Substitutions in an antibody Fv against a helix-turn-helix regulator

The binder covers a patch of helices and adjoining loops, with charged, polar and hydrophobic side chains, on a helix-turn-helix transcriptional regulator from Candidatus Fermentithermobacillaceae bacterium. All structures and outcomes here are computed predictions, untested by experiment.

The target, possibly one domain of the protein: MNRFSPSRLRTALQKSGMNQAELAGKMGVSRAALSRILRGLRSPNSRFIAALKRGFPNLPMEYFFEIRPPKEERPGRK

The starting Fv: VH: QVQLQQSGAELMKPGASVKISCKSTGYSLTDFLMEWIKQRPGHGLEWIGEIIPKNGNTNYNEKFKGKATFTADTSSNTAYMQLSSLTFEDSAVYYCARGLLVTPLFFIDYWGQGTSVTVSS VL: DIVMTQSPSSLSASLGGRVTITCKASQDLSVVVGWYQHRPGKGPRLLIHYVSRLEPGIPSRFSGGGSGRDYSFNISNLEPEDIATYYCLQYDLTSTFGGGTKLEIK

Numbering runs sequentially along each chain. Binder residues are marked VH or VL, and unmarked residues are the target's. Each mutant is compared with the parent, the best design up to that point.

Would VL valine 32 to leucine improve predicted binding? No, it is a setback. VL Val32, in CDR-L1, only grazes Arg8. The mutant cannot be placed reliably on the target, so no contacts explain the loss. The parent stays.

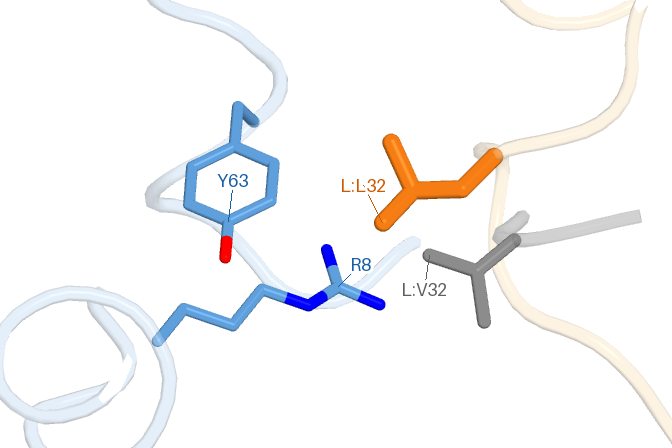
VL valine 32 to leucine near Arg8 and Tyr63, with the old side chain gray, the new one orange and the target blue. These views use one predicted model apiece and draw its polar contacts as dashes; the text goes by what most predictions agree on, which may be fewer bonds.

Suppose VH leucine 100 to glycine, VL tyrosine 91 to isoleucine and VL aspartate 92 to asparagine are combined. Is the predicted binding poorer? No, it is better, and this mutant becomes the parent. VH position 100 makes no lasting contact either way, while VL Ile91 now brushes Lys15. VL Asn92 keeps the backbone hydrogen bond to Lys15 but loses the bond to Tyr63. CDR-H3 gains contacts: VH Thr103 hydrogen-bonds to Asn58, VH Leu105 meets Leu59, and VH Phe106 meets Ala12. The loop may settle better, though no single substitution can be credited.

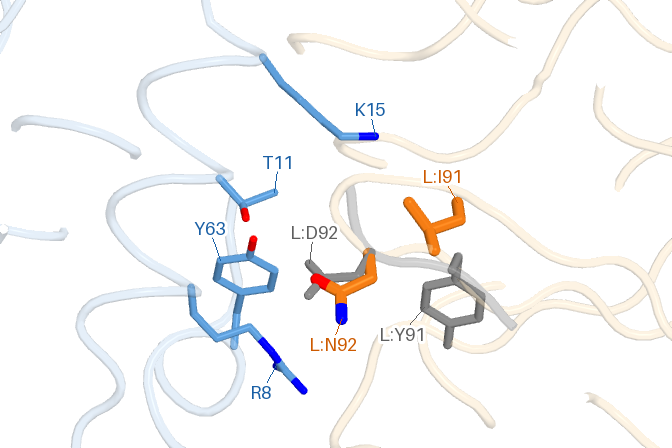
VL aspartate 92 to asparagine and tyrosine 91 to isoleucine, with Arg8, Thr11, Lys15 and Tyr63.

With VL serine 30 to valine, is the binder expected to hold the target more firmly? No, about as firmly. Valine lacks the hydroxyl that bonds to Arg8 and only skims that residue, so the bond seems dispensable. The parent stays.

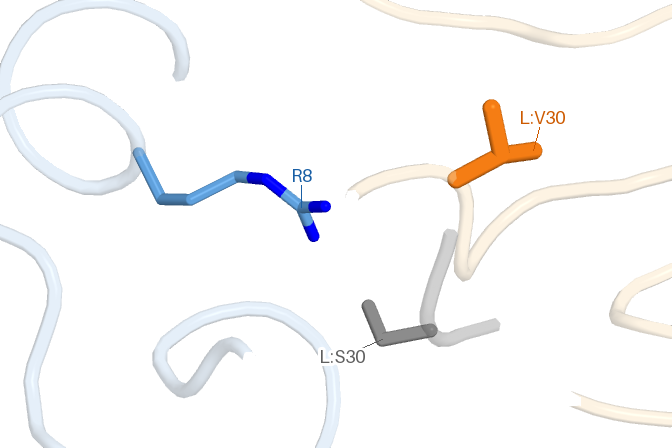
VL serine 30 to valine beside Arg8, with the old binder superimposed on the new pose.

For predicted binding, is VL asparagine 92 to lysine an upgrade or a downgrade? Neither, so it is set aside. Lysine trades the backbone bond to Lys15 for a salt bridge with Glu66. VL Arg53 reaches Pro60, while VL Ser30 releases Arg8. These gains and losses may cancel.

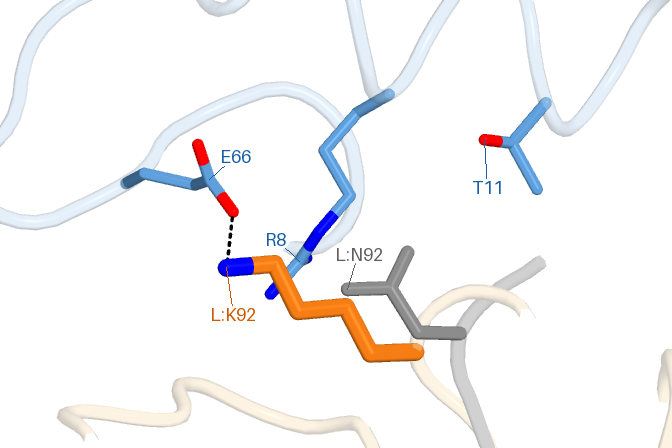
VL asparagine 92 to lysine, with Arg8, Thr11 and Glu66.

Would VH valine 102 to glycine plus VL serine 30 to glycine improve on the parent in the prediction? Yes, and both are carried forward. VH position 102 touches Asn58 lightly before and after, and VL Gly30 gives up the bond to Arg8. Elsewhere, VL Arg53 forms a salt bridge with Glu62, and VL Leu93 contacts Gln14 as VH Ile52 leaves it. Glycine's flexibility may let one or both loops adjust.

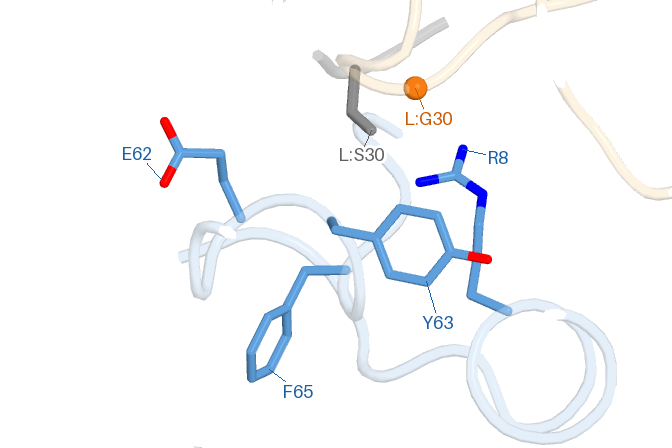
VL serine 30 to glycine, with Arg8, Glu62, Tyr63 and Phe65.

Suppose we make VH leucine 33 to aspartate, VL tyrosine 50 to phenylalanine and VL leucine 93 to aspartate. Is modelled binding poorer? Yes, far poorer, and all are dropped. VH Asp33 replaces a nonpolar contact with Lys15 by a salt bridge, and VL Phe50 still rests against Pro60. VL Asp93, however, loses leucine's contacts with Thr11 and Gln14. Despite new contacts with Arg8, the VH Lys54 salt bridge to Glu22 and hydrogen bonds to Asn58 and Lys15 disappear. The cost of stripping water from two carboxylates may contribute.

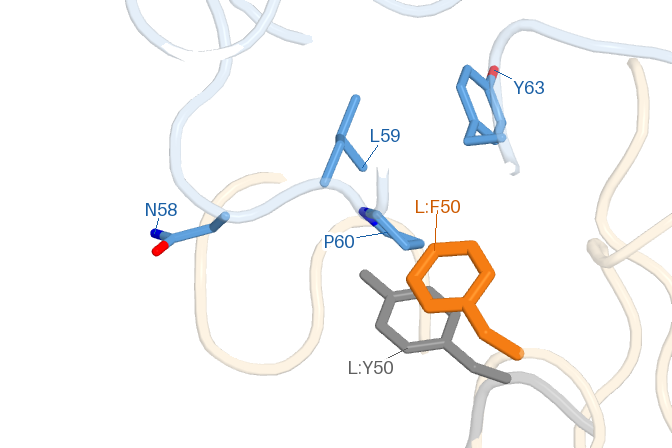
VL tyrosine 50 to phenylalanine, with Asn58, Leu59, Pro60 and Tyr63.

Does VH threonine 103 to isoleucine give a firmer predicted hold? No, about the same, and threonine stays. Isoleucine, also branched but nonpolar, leans against Asn58 instead of hydrogen-bonding to it, which apparently serves equally well.

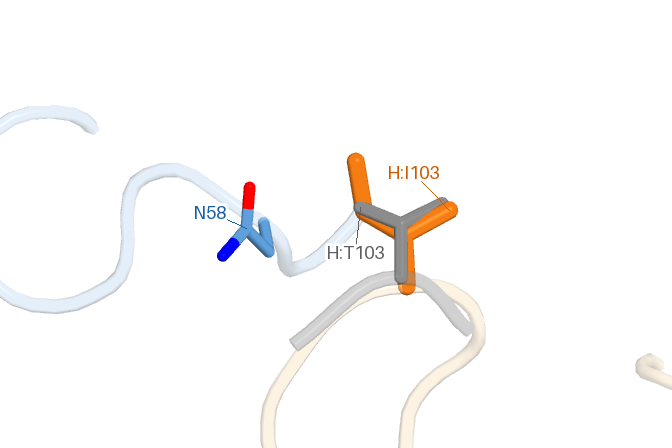
VH threonine 103 to isoleucine beside Asn58.

Is combining VH leucine 33 to valine, VH isoleucine 52 to phenylalanine and VL tyrosine 50 to glutamine a predicted upgrade or downgrade? A large downgrade, so the parent stays. The two original VH residues lie against Lys15, and VL Tyr50 against Pro60. The mutant has no trustworthy placement. Reshaping both nonpolar contact areas at once may be too disruptive, but the blame cannot be divided.

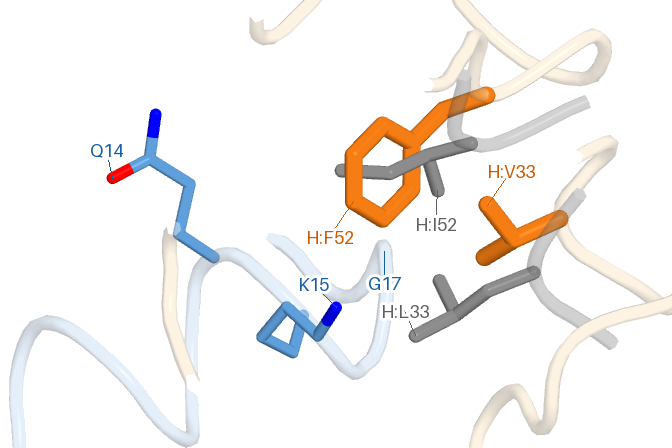
VH isoleucine 52 to phenylalanine and leucine 33 to valine, with Gln14, Lys15 and Gly17.

Would VH asparagine 55 to arginine, VH phenylalanine 106 to glycine and VL valine 31 to lysine improve computed binding? No, they are a setback and are discarded. Where asparagine only grazes Gly17, VH Arg55 bonds to its backbone and pairs with Glu22, but VH Lys54 loses both those partners. VH Gly106 forfeits the ring's contacts with Ala12, Lys15 and Tyr63. VL Lys31 keeps Glu62 but loses Tyr63, and the binder moves on the target. The new polar contacts probably cannot repay the lost packing.

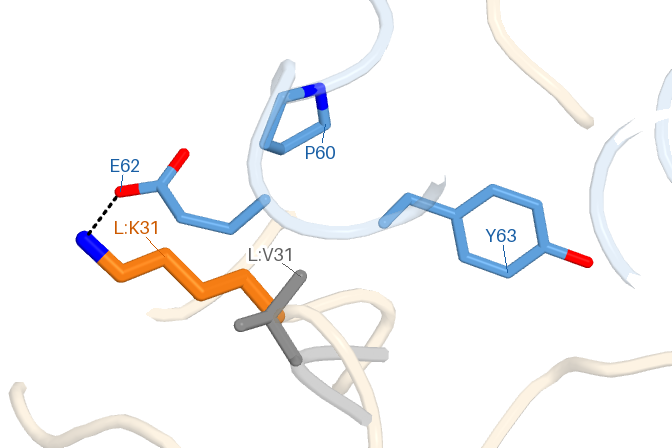
VL valine 31 to lysine, with Pro60, Glu62 and Tyr63.

Suppose VH lysine 54 to histidine accompanies VH glycine 102 to methionine. Is predicted binding poorer? Yes, and the parent stays. VH Met102 gains a backbone bond to Asn58, and VL adds contacts with Arg8 and Tyr63. VH His54 still lies against Gly17 but, being shorter and mostly uncharged, loses the Glu22 salt bridge. That loss is a plausible cause, though methionine's bulk could also matter.

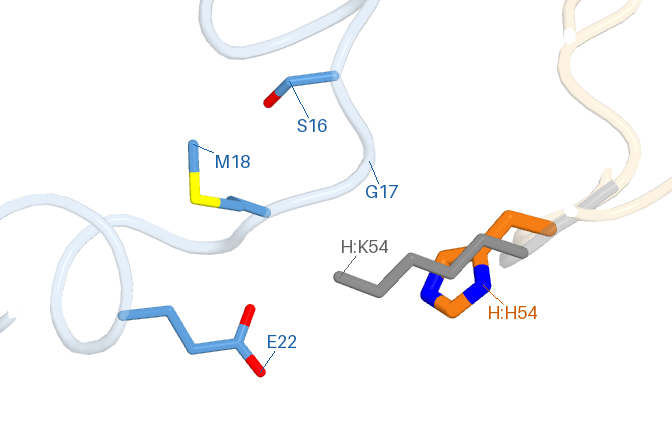
VH lysine 54 to histidine, with Ser16, Gly17, Met18 and Glu22.

With VL valine 32 to leucine in the current parent, is the modelled hold firmer? Yes, and this becomes the new parent. Both side chains contact Tyr63. VL Val31 gains Pro60, while VL Arg53 loses its Glu62 salt bridge. The same substitution hurt the starting design, where valine only grazed Arg8. Intervening substitutions may have positioned the loop so that the longer leucine fits against the Tyr63 ring.

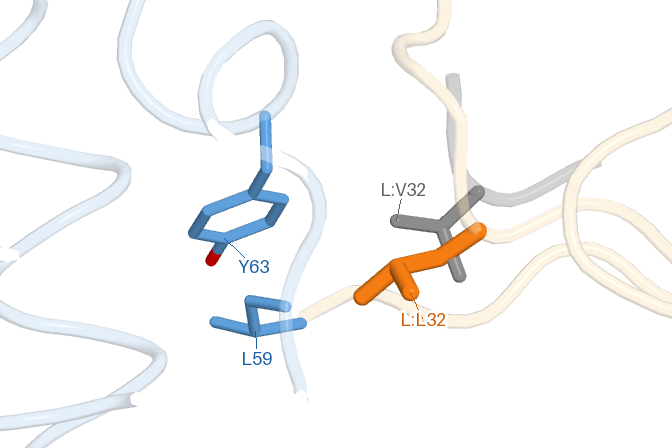
VL valine 32 to leucine, with Leu59 and Tyr63.

Is VH asparagine 59 to tryptophan with VL leucine 93 to alanine an upgrade or a downgrade in predicted binding? A severe downgrade, and neither is kept. VH Trp59 presses against Gln14 where asparagine makes a hydrogen bond. VL Ala93 loses its Gln14 contact, although its backbone bonds to Lys15, and VH Leu101 picks up Ser16. Both substitutions alter the fit around Gln14, so either could be responsible.

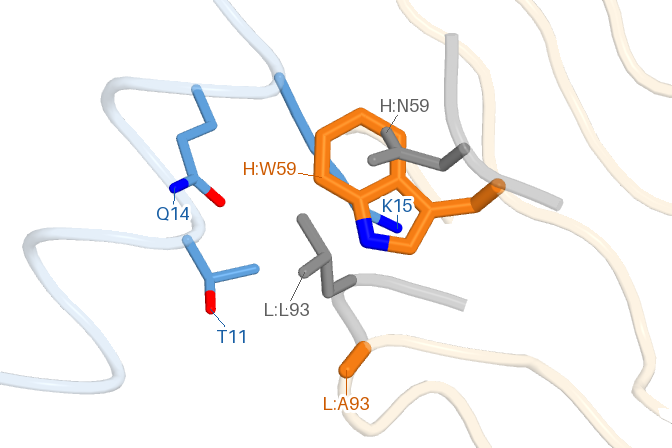
VL leucine 93 to alanine and VH asparagine 59 to tryptophan, with Thr11, Gln14 and Lys15.

Would VL serine 95 to leucine improve predicted binding? No, it is a major setback, so serine stays. Serine has no persistent target contact, and leucine just reaches Lys15. VL Leu93 loses Gln14 and VL Val31 loses Tyr63, despite new contacts from VH Phe106 and the VL Leu93 backbone. The added bulk may distort CDR-L3 beside Lys15.

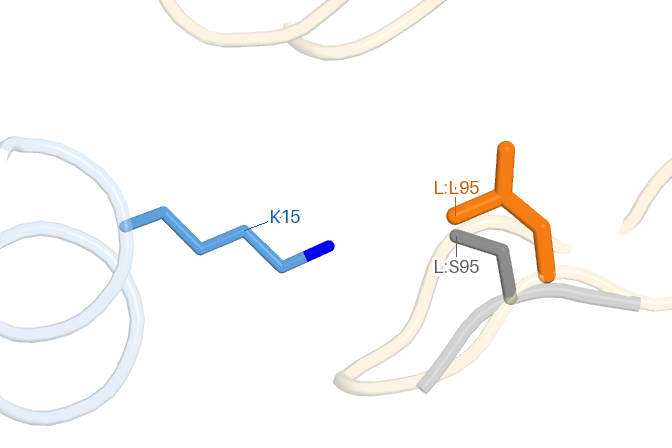
VL serine 95 to leucine beside Lys15.

Suppose VH threonine 103 to arginine is present. Is expected binding poorer? No, about as good, and the parent stays. Arginine loses the hydrogen bond to Asn58 but still lies against it. As with isoleucine, simple contact seems enough.

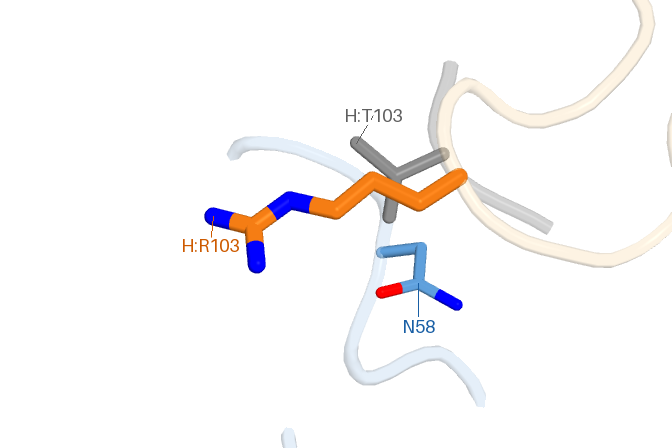
VH threonine 103 to arginine beside Asn58.

With VL glycine 30 to proline, is the target predicted to be held more firmly? Yes, and proline is carried forward. Glycine scarcely reaches Arg8, whereas the proline ring nestles against both Arg8 and Tyr63. Since valine here was no better than serine, proline's shape or its stiffening of CDR-L1 may matter more than hydrophobicity alone.

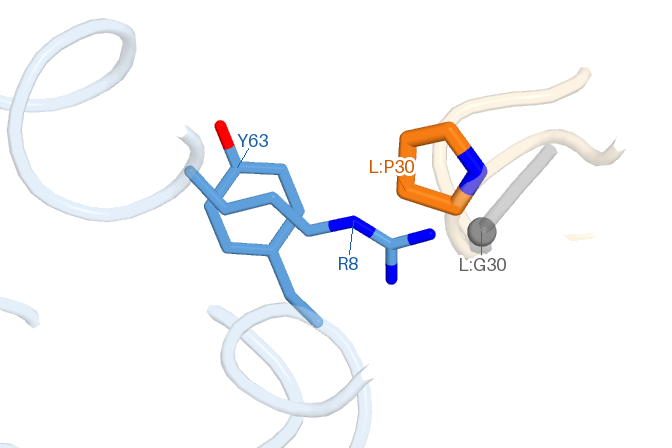
VL glycine 30 to proline, with Arg8 and Tyr63.

Are VH threonine 103 to arginine, VL leucine 32 to valine and VL leucine 93 to aspartate together a predicted upgrade or downgrade? A steep downgrade, so the parent stays. VH Arg103 loses Asn58, VL Val32 loses Tyr63, and VL Asp93 only skims Thr11 and Lys15 where leucine covers Thr11 and Gln14. The binder sits differently and loses the Glu22 salt bridge. Arginine alone was tolerated, so suspicion falls on the VL substitutions.

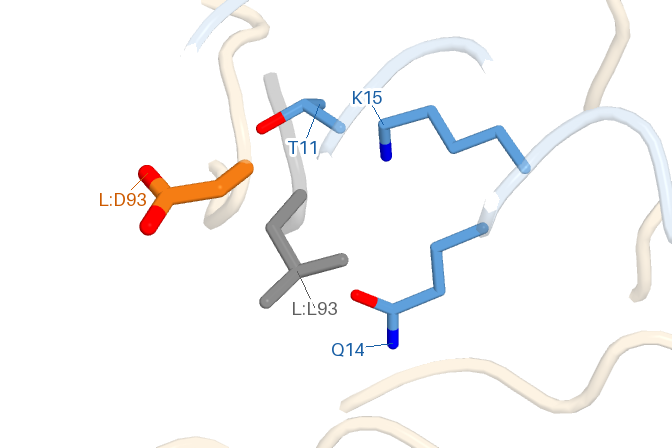
VL leucine 93 to aspartate, with Thr11, Gln14 and Lys15.

Would VL leucine 93 to glutamine improve modelled binding? No, it is a lateral change, and leucine stays. Glutamine keeps the Thr11 contact and hydrogen-bonds to both Thr11 and Gln14. This position evidently accepts a polar side chain, perhaps provided it is uncharged and long enough.

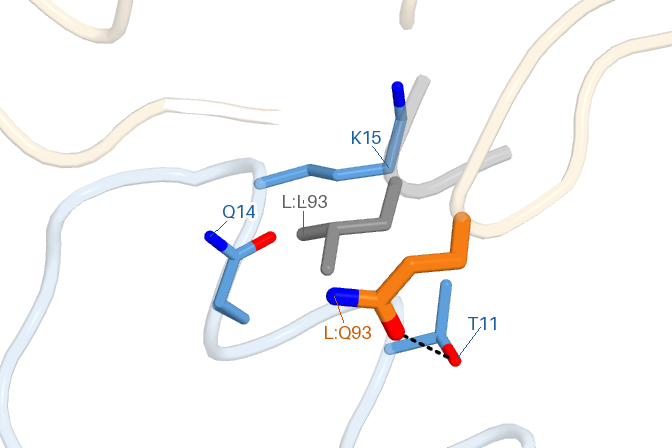
VL leucine 93 to glutamine, with Thr11, Gln14 and Lys15.

Suppose we combine VH isoleucine 52 to glutamine, VH leucine 105 to threonine and VL tyrosine 50 to proline. Is predicted binding poorer? Yes, much poorer, and none is kept. VH Gln52 trades contact with Lys15 for a bond to the Gln14 backbone, and the smaller VH Thr105 retains only a faint touch on Leu59. VL Pro50 loses both Pro60 and tyrosine's bond to the Asn58 backbone. The binder repositions, shedding the Glu22 salt bridge and CDR-H3's bonds to Asn58, probably because several supports go at once.

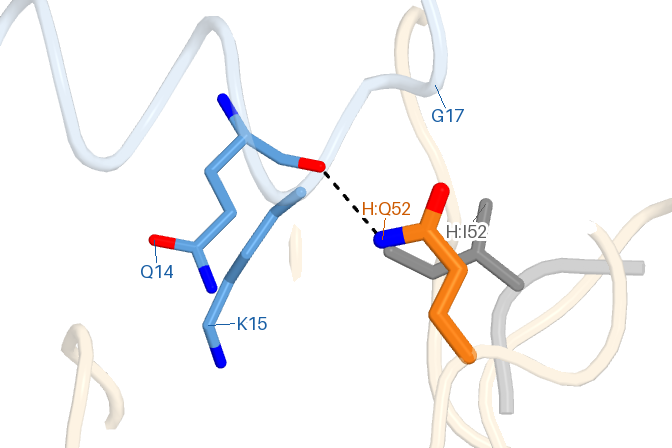
VH isoleucine 52 to glutamine, with Gln14, Lys15 and Gly17.

The best design is the last parent, with a confidently modelled interface and far better predicted binding than the start. It carries VH Gly100 and Gly102, and VL Pro30, Ile91, Asn92 and Leu32.

Its sequence: VH: QVQLQQSGAELMKPGASVKISCKSTGYSLTDFLMEWIKQRPGHGLEWIGEIIPKNGNTNYNEKFKGKATFTADTSSNTAYMQLSSLTFEDSAVYYCARGGLGTPLFFIDYWGQGTSVTVSS VL: DIVMTQSPSSLSASLGGRVTITCKASQDLPVLVGWYQHRPGKGPRLLIHYVSRLEPGIPSRFSGGGSGRDYSFNISNLEPEDIATYYCLQINLTSTFGGGTKLEIK

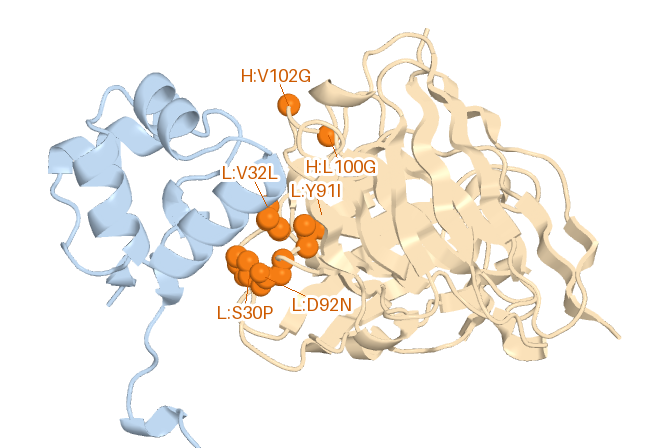
The final complex, with the target pale blue, the binder pale orange and side chains that differ from the start as orange spheres.

The predictions favor nonpolar cover for Tyr63 from VL Pro30, Val31 and Leu32, with leucine helping only in the later background. They favor surrounding Lys15 with a salt bridge from VH Glu50, packing from VH Ile52 and Phe106, and a backbone bond from VL Asn92. VL position 93 suits leucine or glutamine against Thr11 and Gln14, while VH position 103 accepts varied side chains against Asn58. The favored design also keeps a positive VH Lys54 facing Glu22, a hydrophobic VH Leu105 on Leu59 and an aromatic VL Tyr50 on Pro60, though these were never varied alone.

The clearest thing to avoid is leucine's bulk at VL position 95. Aspartate or alanine at VL position 93, and loss of the ring at VH Phe106 or VL Tyr50, are also suspect, but appear only alongside other substitutions. An added salt bridge or hydrogen bond does not by itself ensure better predicted binding.